Researcher: The starting design is a 123-residue nanobody against a DUF488 domain-containing protein, with each chain numbered sequentially.

Target: MSDLALYTMGVYGSTEASFFKKLGQNNIDTFCDIRQRRGVRGSKYRYVNSLYLQEKLKTMGIAYHYVKALAPTNEIRSMQHADDFAKGVVKKDRTTLGTAFIHAYQSLILQPFDCEALLADLKAAHAQNVVFFCIEEWPEACHRSLVATELQQKFHLKLKHL

Starting nanobody: QVQLVESGGGLVQAGGSLRLSCAASESISSFYLMGWFRQAPGPEREFVATILDGSGSTYYRNSVKGRFTISRDNAKNTVYLQMNNMKPEDTAVYYCAAFRPGYDDLDELDSYWGQGTQVTVSS

In silico complex, binder last:
Amino acid sequence: MSDLALYTMGVYGSTEASFFKKLGQNNIDTFCDIRQRRGVRGSKYRYVNSLYLQEKLKTMGIAYHYVKALAPTNEIRSMQHADDFAKGVVKKDRTTLGTAFIHAYQSLILQPFDCEALLADLKAAHAQNVVFFCIEEWPEACHRSLVATELQQKFHLKLKHL
Amino acid sequence: QVQLVESGGGLVQAGGSLRLSCAASESISSFYLMGWFRQAPGPEREFVATILDGSGSTYYRNSVKGRFTISRDNAKNTVYLQMNNMKPEDTAVYYCAAFRPGYDDLDELDSYWGQGTQVTVSS
């Protein structure tokens, strides 16, 4: 079997049309949601609210997986909020993650996570183009980049940030 | 309606101490984070300290670390800021803030703010 390809994707800066078009254009067949909370406030980005998102992906033939074990905890998220507050930024304007968040996420979430089991499950489901999703516009501002880099390096997979 | 009321501000000599209090109109355990922010003369408001519900983990602006301590008393619905070894650059209006998660990730927080209390450090 050929190895699967990894993608990352956010929602900020997109429209509903551009978001789902990008999934189609890259032949995404598997969507891994790694958010702690699967809703967004207001109507602007409502297309990534969990129930709507799952129904839309189903009509596109894209498998949906909620990988809550890869979501940051409240403790880890509070480290990023403190860094954001110190910098005077909000989530939608963040361009990088703080050092404290990165180190805590790597040691507490990624290191104990069974990446081999995840990859085996994806291969058993015949996934070929897998996207890891969280909200932030920039992959460097989101734990999706940490997940994707870990998998890329461990399994020598191709990675594209969408 | 969430209400936050600061008290304990005033005038202090450099090197002195003040303790700020923030009384909440409802249980402080209902908030994800509570904290203190300050605004000196000029346009910039700055983060001072936060405390996480549950674990009680605290975070500080680097310039106040080791001098300021945030704490909470859930029974009194109150968050405190103990300010020791105060410096003229600590002069600001201090605001208590409380945060709840919205529908999404915590970066789109519902925020609640007090009216502020003036702290002035004279040399």
């Amino acid at each position: 079997m050929s190895d699967l390809a990894l993608y990352t994707m956010g929602v900020y800066g997109s429209t509903e049309a551009s978001f789902f078009k990008k999934l189609g254009q890259n032949n995404i067949d598997t969507f891994c949601d790694i958010r702690q909370r699967r809703g967004v406030r207001g109507s602007k980005y409502r297309y990534v609210n969990s129930l709507y998102l799952q129904e839309k992906l189903k009509t596109m033939g894209i498998a949906y997986h909620y990988v809550k074990a890869l979501a940051p905890t409240n403790e880890i998220r509070s480290m990023q909020h403190a860094d954001d507050f110190a910098k005077g930024v909000v989530k939608k304007d963040r361009t990088t993650l703080g050092t404290a968040f990165i180190h805590a996420y790597q040691s507490l979430i990624l290191q104990p996570f069974d990446c081999e089991a995840l990859l085996a499950d994806l291969k058993a489901a015949h996934a070929q183009n897998v996207v890891f999703f969280c909200i932030e516009e920039w992959p460097e501002a989101c734990h999706r980049s940490l997940v994707a880099t870990e998998l890329q390096q461990k399994f020598h997979l191709k990675l594209k940030h969408l | 309606q969430v209400q936050l009321v600061e008290s304990g501000g005033g005038l202090v000599q450099a090197g002195g101490s003040l303790r700020l209090s923030c009384a909440a109109s409802e249980s402080i355990s209902s908030f994800y984070l509570m904290g203190w922010f300050r605004q000196a003369p000029g346009p910039e408001r700055e983060f001072v300290a936060t405390i996480l519900d549950g674990s009680g983990s605290t975070y500080y602006r680097n310039s106040v670390k080791g001098r300021f301590t945030i704490s909470r008393d859930n029974a009194k619905n109150t968050v405190y800021l103990q300010m020791n070894n105060m410096k003229p650059e600590d002069t600001a209006v201090y605001y208590c803030a409380a945060f709840r998660p919205g529908y999404d990730d915590l970066d789109e927080l519902d925020s609640y703010w007090g009216q502020g209390t003036q702290v002035t450090v004279s040399s």

How does it sit?

Modeller: Structures and binding changes here all come from computational prediction, not laboratory measurement. The nanobody's CDR1, CDR2 and framework cover a target helix running from Asn74 to Ala86, with binder Leu33, Phe37, Phe47, Thr50 and Phe99 gathered around target Phe85. The acidic CDR3 reaches target Arg37, Val40, Arg41 and Arg77.

Researcher: Compare the Y32N, Y59W, D107W, E108I mutant with this reference: which should bind more tightly?

Modeller: The reference, by a wide predicted margin. Its Tyr32 and Tyr59 hydrogen-bond to the target helix, and Asp107 pairs with target Arg94, while Glu108 only grazes the target. Removing two negative charges probably suits this basic surface poorly, but the mutant has no reliable pose to inspect.

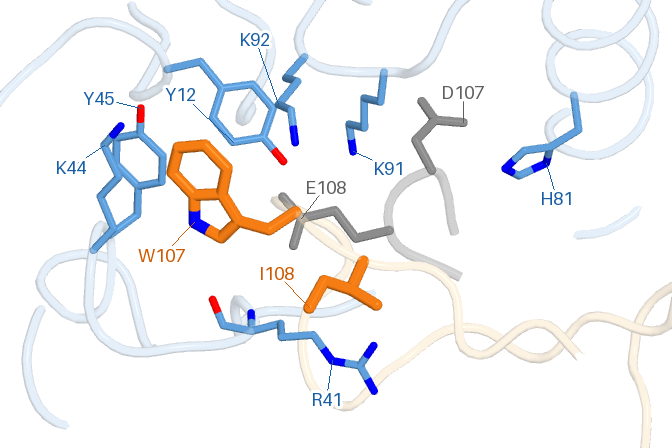
D107W and E108I on the reference pose near target Arg41, His81 and Lys91, with old side chains gray, new ones orange and target residues blue. Here and below, any dashes link polar atoms that lie close in one sampled model; a bond that most other predictions lack is treated as absent in the text.

Researcher: Briefly: T50S, Y59F and L106H, and binding?

Modeller: They improve it in the prediction, making this the reference. In CDR3, Leu106 had no steady contact, whereas His106 packs on target Gly39, Val40 and Arg41. The pose shifts, and CDR3 gains backbone hydrogen bonds to target Arg37 and Gly39. In CDR2, Ser50 leaves target Phe85, and Phe59 loses the hydrogen bond to Ser78 but stays against Ala82. The closer fit between loops may explain the gain, though no change is isolated.

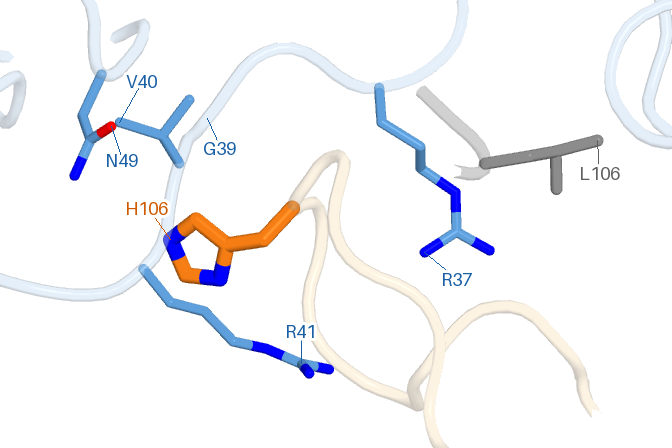
L106H near target Gly39, Val40 and Arg41, with the old binder laid onto the new pose.

Researcher: Does the F59Q, P101G, D105A, L109M mutant show enhanced affinity?

Modeller: No, predicted affinity is greatly diminished, and its placement is uncertain. In the reference, Phe59 and Leu109 rest on the target helix, and Asp105 lies against target Arg37. Alanine removes a charge there, while replacing Pro101 with glycine may loosen CDR3.

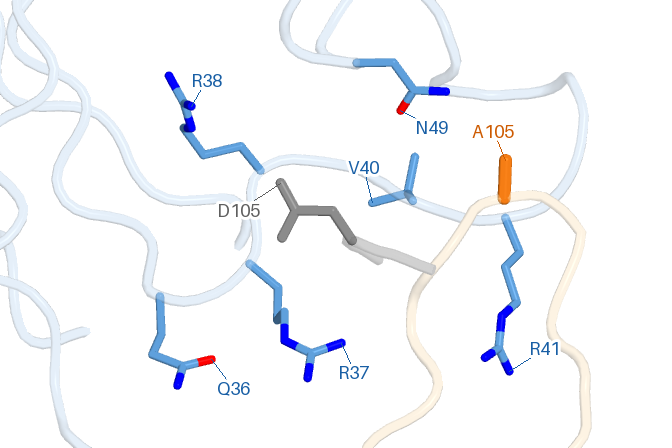
D105A on the reference pose near target Arg37 and Arg38.

Researcher: Is Y32E, L33V, E108D likely to gain or lose affinity?

Modeller: Likely to lose a great deal, with no dependable pose. Binder Tyr32 and Leu33 cover the helix around target His81, and smaller residues may leave gaps. Glu108 hydrogen-bonds to the backbone of target Arg41; whether aspartate could is unresolved here.

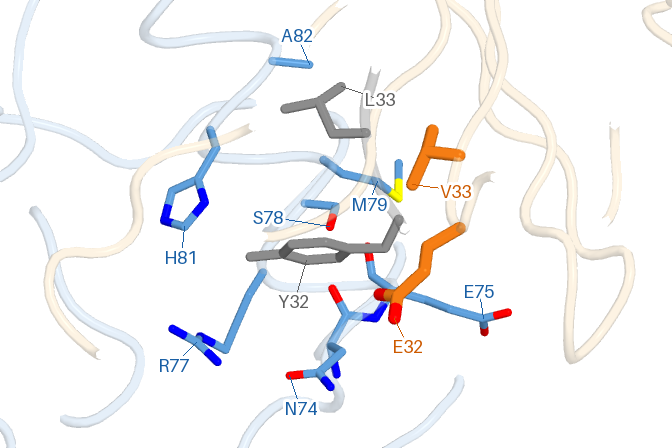
Y32E and L33V near target Ser78, His81 and Ala82.

Researcher: Which should bind more tightly, the L52W, D105E, D107Y, D110Q mutant or the reference?

Modeller: The prediction strongly favors the reference and cannot place the mutant. Binder Asp107 forms salt bridges with target Arg77 and Lys91, and Asp110 with Arg41, which neutral replacements cannot do. Tryptophan might also crowd target Ser78 and Met79, where Leu52 sits.

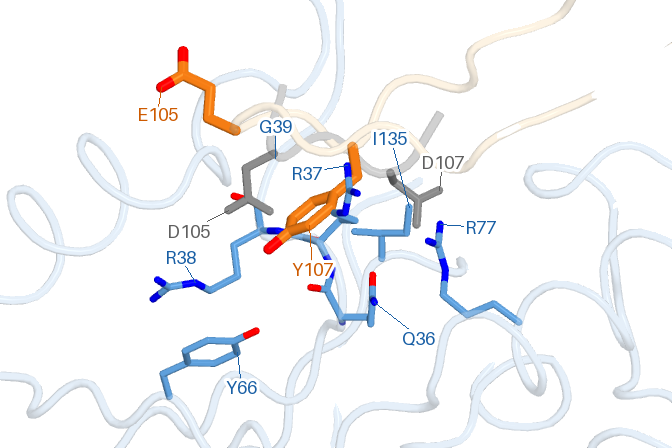
D107Y and D105E on the reference pose near target Arg37, Gly39 and Arg77.

Researcher: What do Y32T, S50D, H106F and L109D do to binding?

Modeller: They are predicted to impair it severely, leaving no trustworthy pose. Binder Tyr32 and Leu109 both pack on target His81, a job small polar residues probably do poorly. Asp50 could bury a charge near target Ala82, and Phe106 lacks histidine's polar nitrogens.

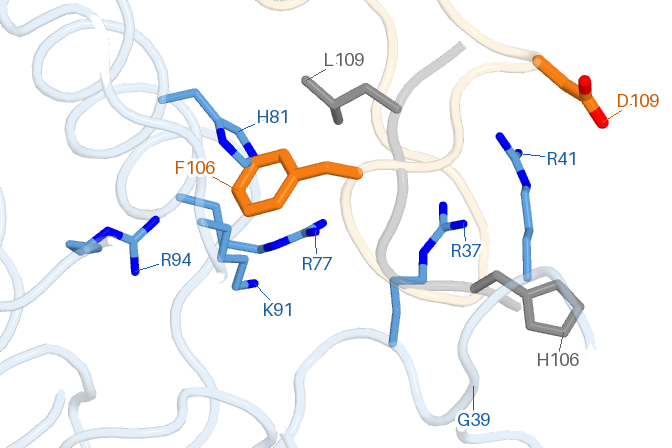
H106F and L109D on the reference pose near target Gly39, Arg41 and His81.

Researcher: Is affinity enhanced with G54L, S55Y, D105N and D107S?

Modeller: No, computed affinity falls steeply, and the pose is unresolved. The binder's Gly54–Ser55 turn lies beside target Glu75, where bulk may not fit. CDR3 also gives up two charges, including the one pairing with target Arg77 and Lys91.

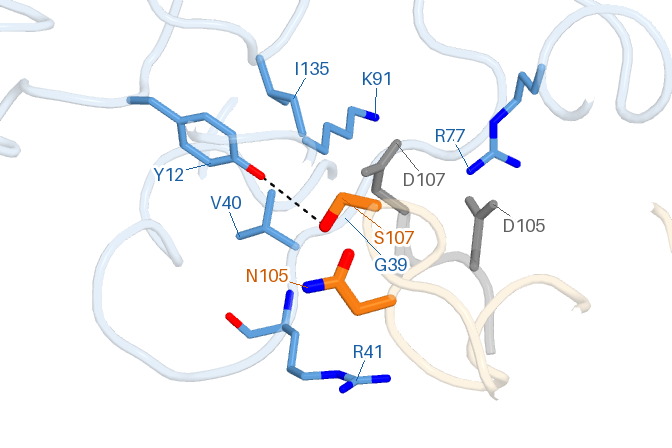
D107S and D105N near target Gly39, Arg77 and Lys91.

Researcher: Assess L52E, D107N and E108Y: gain or loss?

Modeller: A large expected loss, with no settled pose. Binder Asn107 keeps aspartate's size but cannot form its salt bridges. Glu52 would bring charge against target Met79, and Tyr108 removes an acid beside target Arg41. Any of these could contribute.

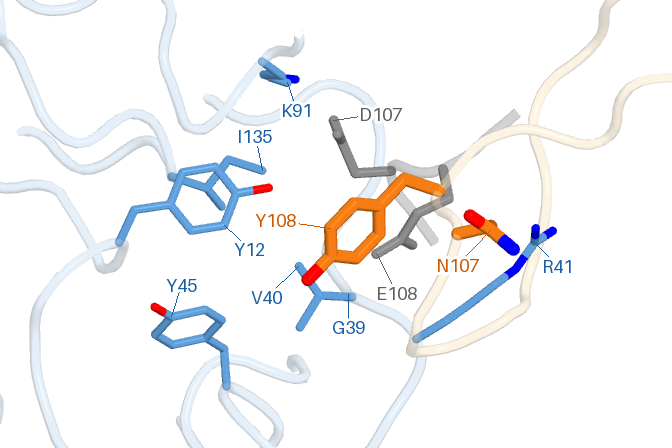
D107N and E108Y on the reference pose near target Val40, Arg41 and Lys91.

Researcher: How does the Y32G, G54S, F99V mutant compare with the reference?

Modeller: The reference should bind far more tightly, and the mutant cannot be placed reliably. Two binder rings disappear: Tyr32 against the helix, and Phe99 against target Phe85. Lost packing is a plausible cause, although Ser54 could also strain its turn.

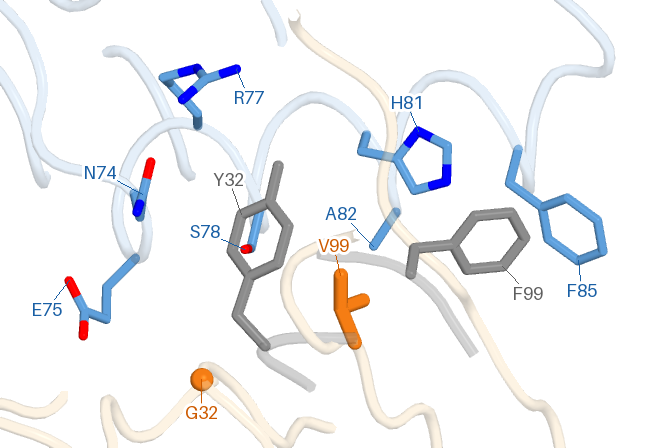
Y32G and F99V near target Ser78, His81 and Phe85.

Researcher: Briefly: G54I, F99L, D107E and L109G?

Modeller: Predicted binding is badly impaired, and the geometry is uncertain. Binder Glu107 keeps the charge but lengthens a side chain sitting among target Arg77, Lys91 and Ile135. Leu99 offers no ring to target Phe85, and Gly109 no side chain to His81.

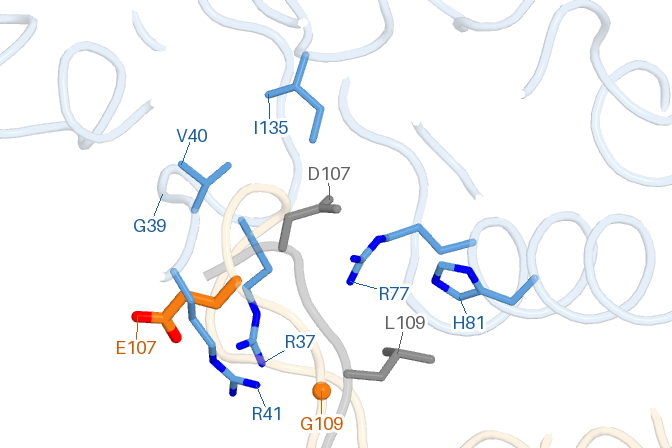
D107E and L109G on the reference pose near target Arg77, His81 and Ile135.

Researcher: Does the G54L, F99Y, D104Y, D107T mutant show enhanced affinity?

Modeller: No, it is modelled as much weaker, without a credible pose. Binder Asp104 pairs with target Arg41, so replacing it along with Asp107 removes salt bridges at two sites. That obscures whether Leu54 or the added hydroxyl of Tyr99 is tolerated.

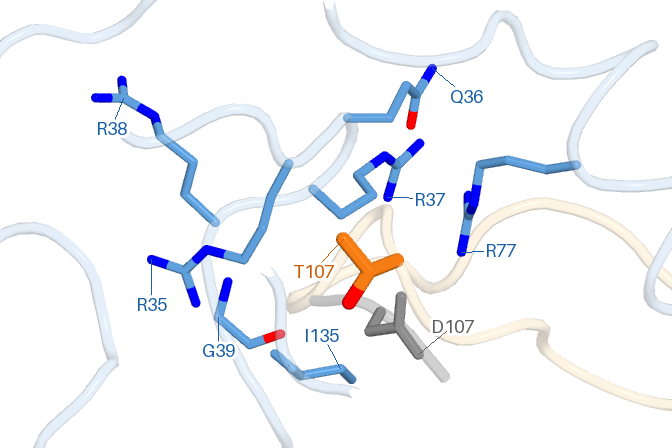
D107T on the reference pose near target Gly39, Arg77 and Ile135.

Researcher: Is L52I, H106L, E108D likely to gain or lose affinity?

Modeller: Likely to lose heavily. Binder Ile52 keeps leucine's contacts, but the pose shifts. Leu106 leaves target Gly39 and Arg41 and reaches Tyr12, Tyr45 and Ile135, while Asp108 moves from Arg41 to pair with Arg77 and Lys91. Binder Asp105 and Asp107 lose their backbone bonds to target Gly39, which the new contacts apparently do not make up for.

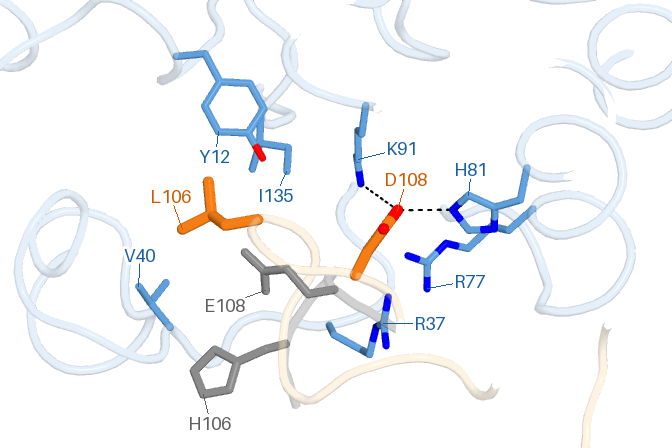
H106L and E108D near target Tyr12, Arg77 and Lys91, with the old binder laid onto the new pose.

Researcher: Compare S50T, L52I, Y103P, E108D with the reference: which should bind more tightly?

Modeller: The mutant, in the prediction, so it becomes the reference. Thr50 packs on target Ala82, which serine only brushed. Ile52 stays on target Ser78 and Met79, and Asp108 keeps the bond to Arg41's backbone. Pro103, like the tyrosine, makes little contact but may stiffen CDR3. Binder Tyr32 gains hydrogen bonds to target Gln36 and Asn74. Credit cannot be divided, but the previous mutant shared L52I and E108D, which casts suspicion on its H106L.

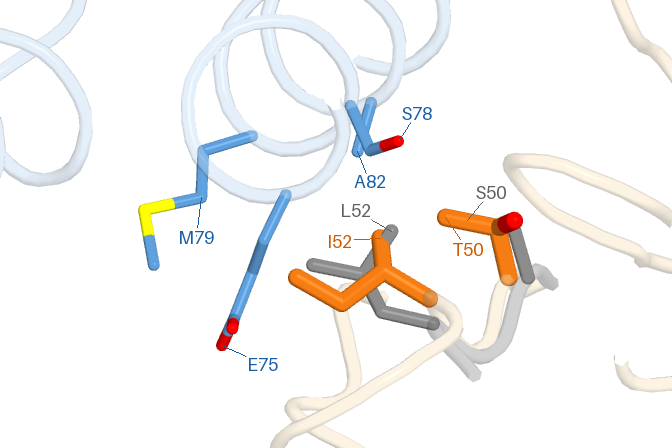
L52I and S50T near target Ser78, Met79 and Ala82.

Researcher: What about L33V, I52F, G102Q and D105E, and binding?

Modeller: A severe predicted drop, with no convincing pose. Binder Gly102 and Asp105 hydrogen-bond along target Arg37 to Gly39, and larger residues may disturb that fit. On the target helix, Val33 would have less reach toward Phe85, and Phe52 might crowd Met79.

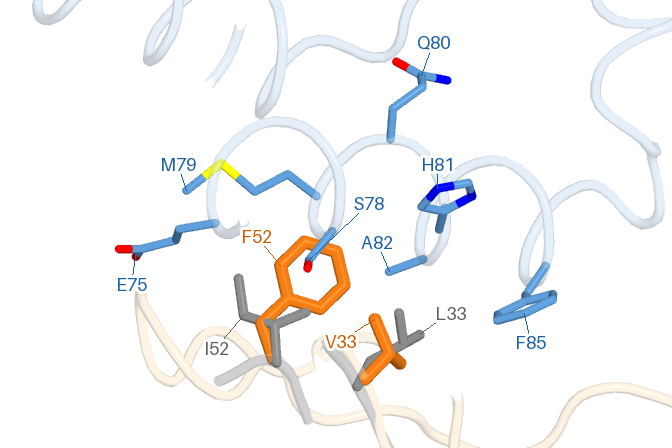
I52F and L33V on the reference pose near target Met79, His81 and Phe85.

Researcher: Is affinity enhanced by H106V, D107E and S111V?

Modeller: No, it is predicted to be sharply diminished. The pose shifts, and binder Val106 leaves the Arg37–Arg41 target loop for Tyr12 and Ile135, somewhat as leucine did. Glu107 holds none of aspartate's contacts, suggesting that charge alone is insufficient. Binder position 111 has no steady contact either way, and Tyr32 loses its bonds to target Gln36 and Asn74.

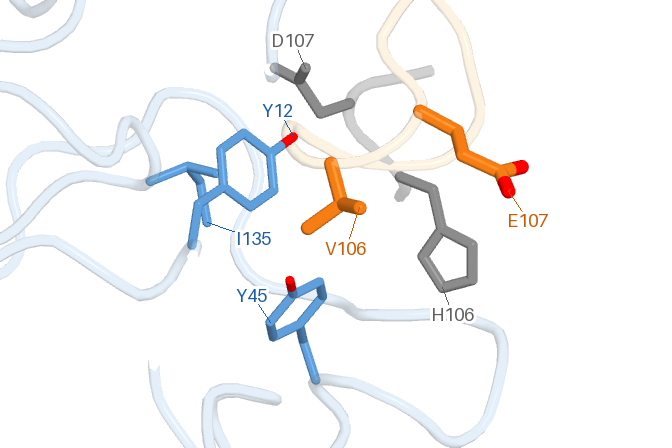
D107E and H106V near target Tyr12, Tyr45 and Ile135, with the old binder laid onto the new pose.

Researcher: Assess T50N, I52F, D104Q and D107Q: gain or loss?

Modeller: Likely a major loss, with placement in doubt. The glutamines cannot reproduce the aspartates' salt bridges to target Arg41, Arg77 and Lys91. Binder Asn50 also lacks threonine's methyl group beside target Ala82.

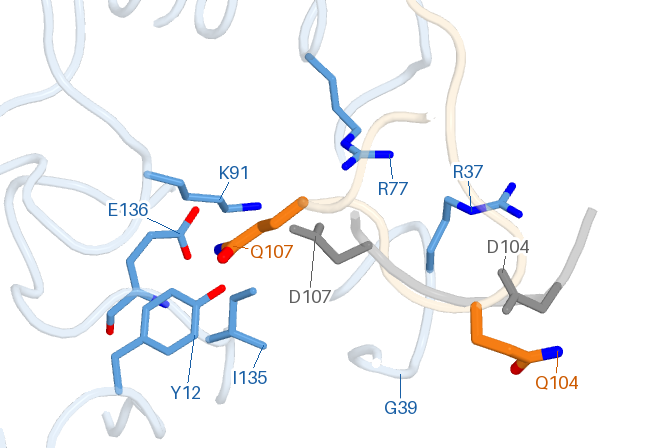
D107Q and D104Q on the reference pose near target Arg37, Arg77 and Lys91.

Researcher: Which should bind more tightly, Y32F, S55T, D105E, D107L or the reference?

Modeller: The reference, by far; the prediction finds no secure pose for the mutant. Binder Phe32 lacks the hydroxyl for bonding to target Gln36 and Asn74, and Leu107 cannot form salt bridges. The milder S55T, beside target Glu75, and D105E cannot be judged separately.

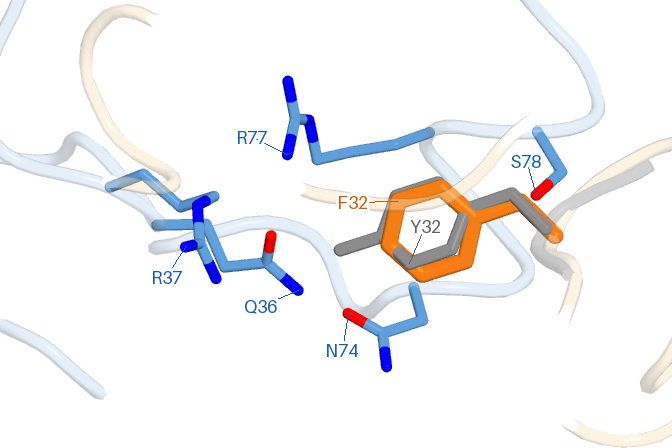
Y32F on the reference pose near target Gln36, Asn74 and Arg77.

Researcher: Which design is best overall?

Modeller: The one carrying L52I, Y59F, Y103P, L106H and E108D, with Thr50 restored. It is predicted to bind far better than the start, with moderate confidence in its interface.

Final nanobody: QVQLVESGGGLVQAGGSLRLSCAASESISSFYLMGWFRQAPGPEREFVATIIDGSGSTFYRNSVKGRFTISRDNAKNTVYLQMNNMKPEDTAVYYCAAFRPGPDDHDDLDSYWGQGTQVTVSS

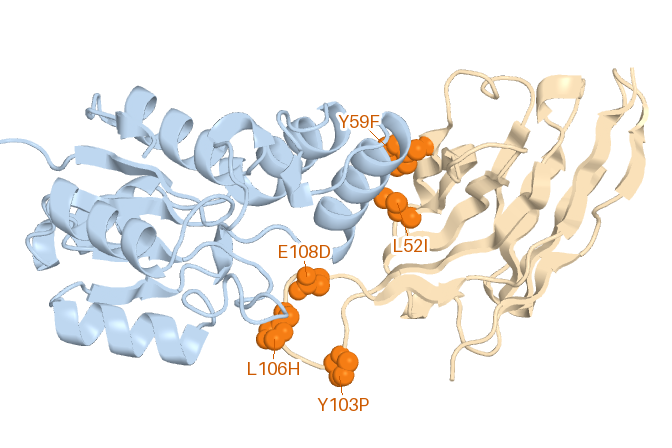
The final complex, target pale blue and binder pale orange, with side chains that differ from the start as orange spheres.

Researcher: What does this target want from a binder?

Modeller: The predictions favor largely nonpolar cover for its helix: binder Leu33, Phe37, Phe47 and Phe99 around target Phe85, Thr50 and Phe59 on Ala82, Ile52 on Met79, and Leu109 on His81. Binder Tyr32 and Ser55 supply hydroxyls to target Asn74 and Glu75, respectively.

They also favor a CDR3 whose backbone bonds along target Arg37 to Gly39, with Gly102, Asp105 and His106 fitted against that loop. Short acids suit the basic surface: binder Asp104, Asp108 and Asp110 at target Arg41, and Asp107 at Arg77 and Lys91.

They disfavor replacing binder Asp107, Asp105 or Tyr32, putting aliphatic residues at 106, shrinking the helix contacts, or adding bulk at 52 and 54. Every mutant combines several changes, so these preferences remain inferences.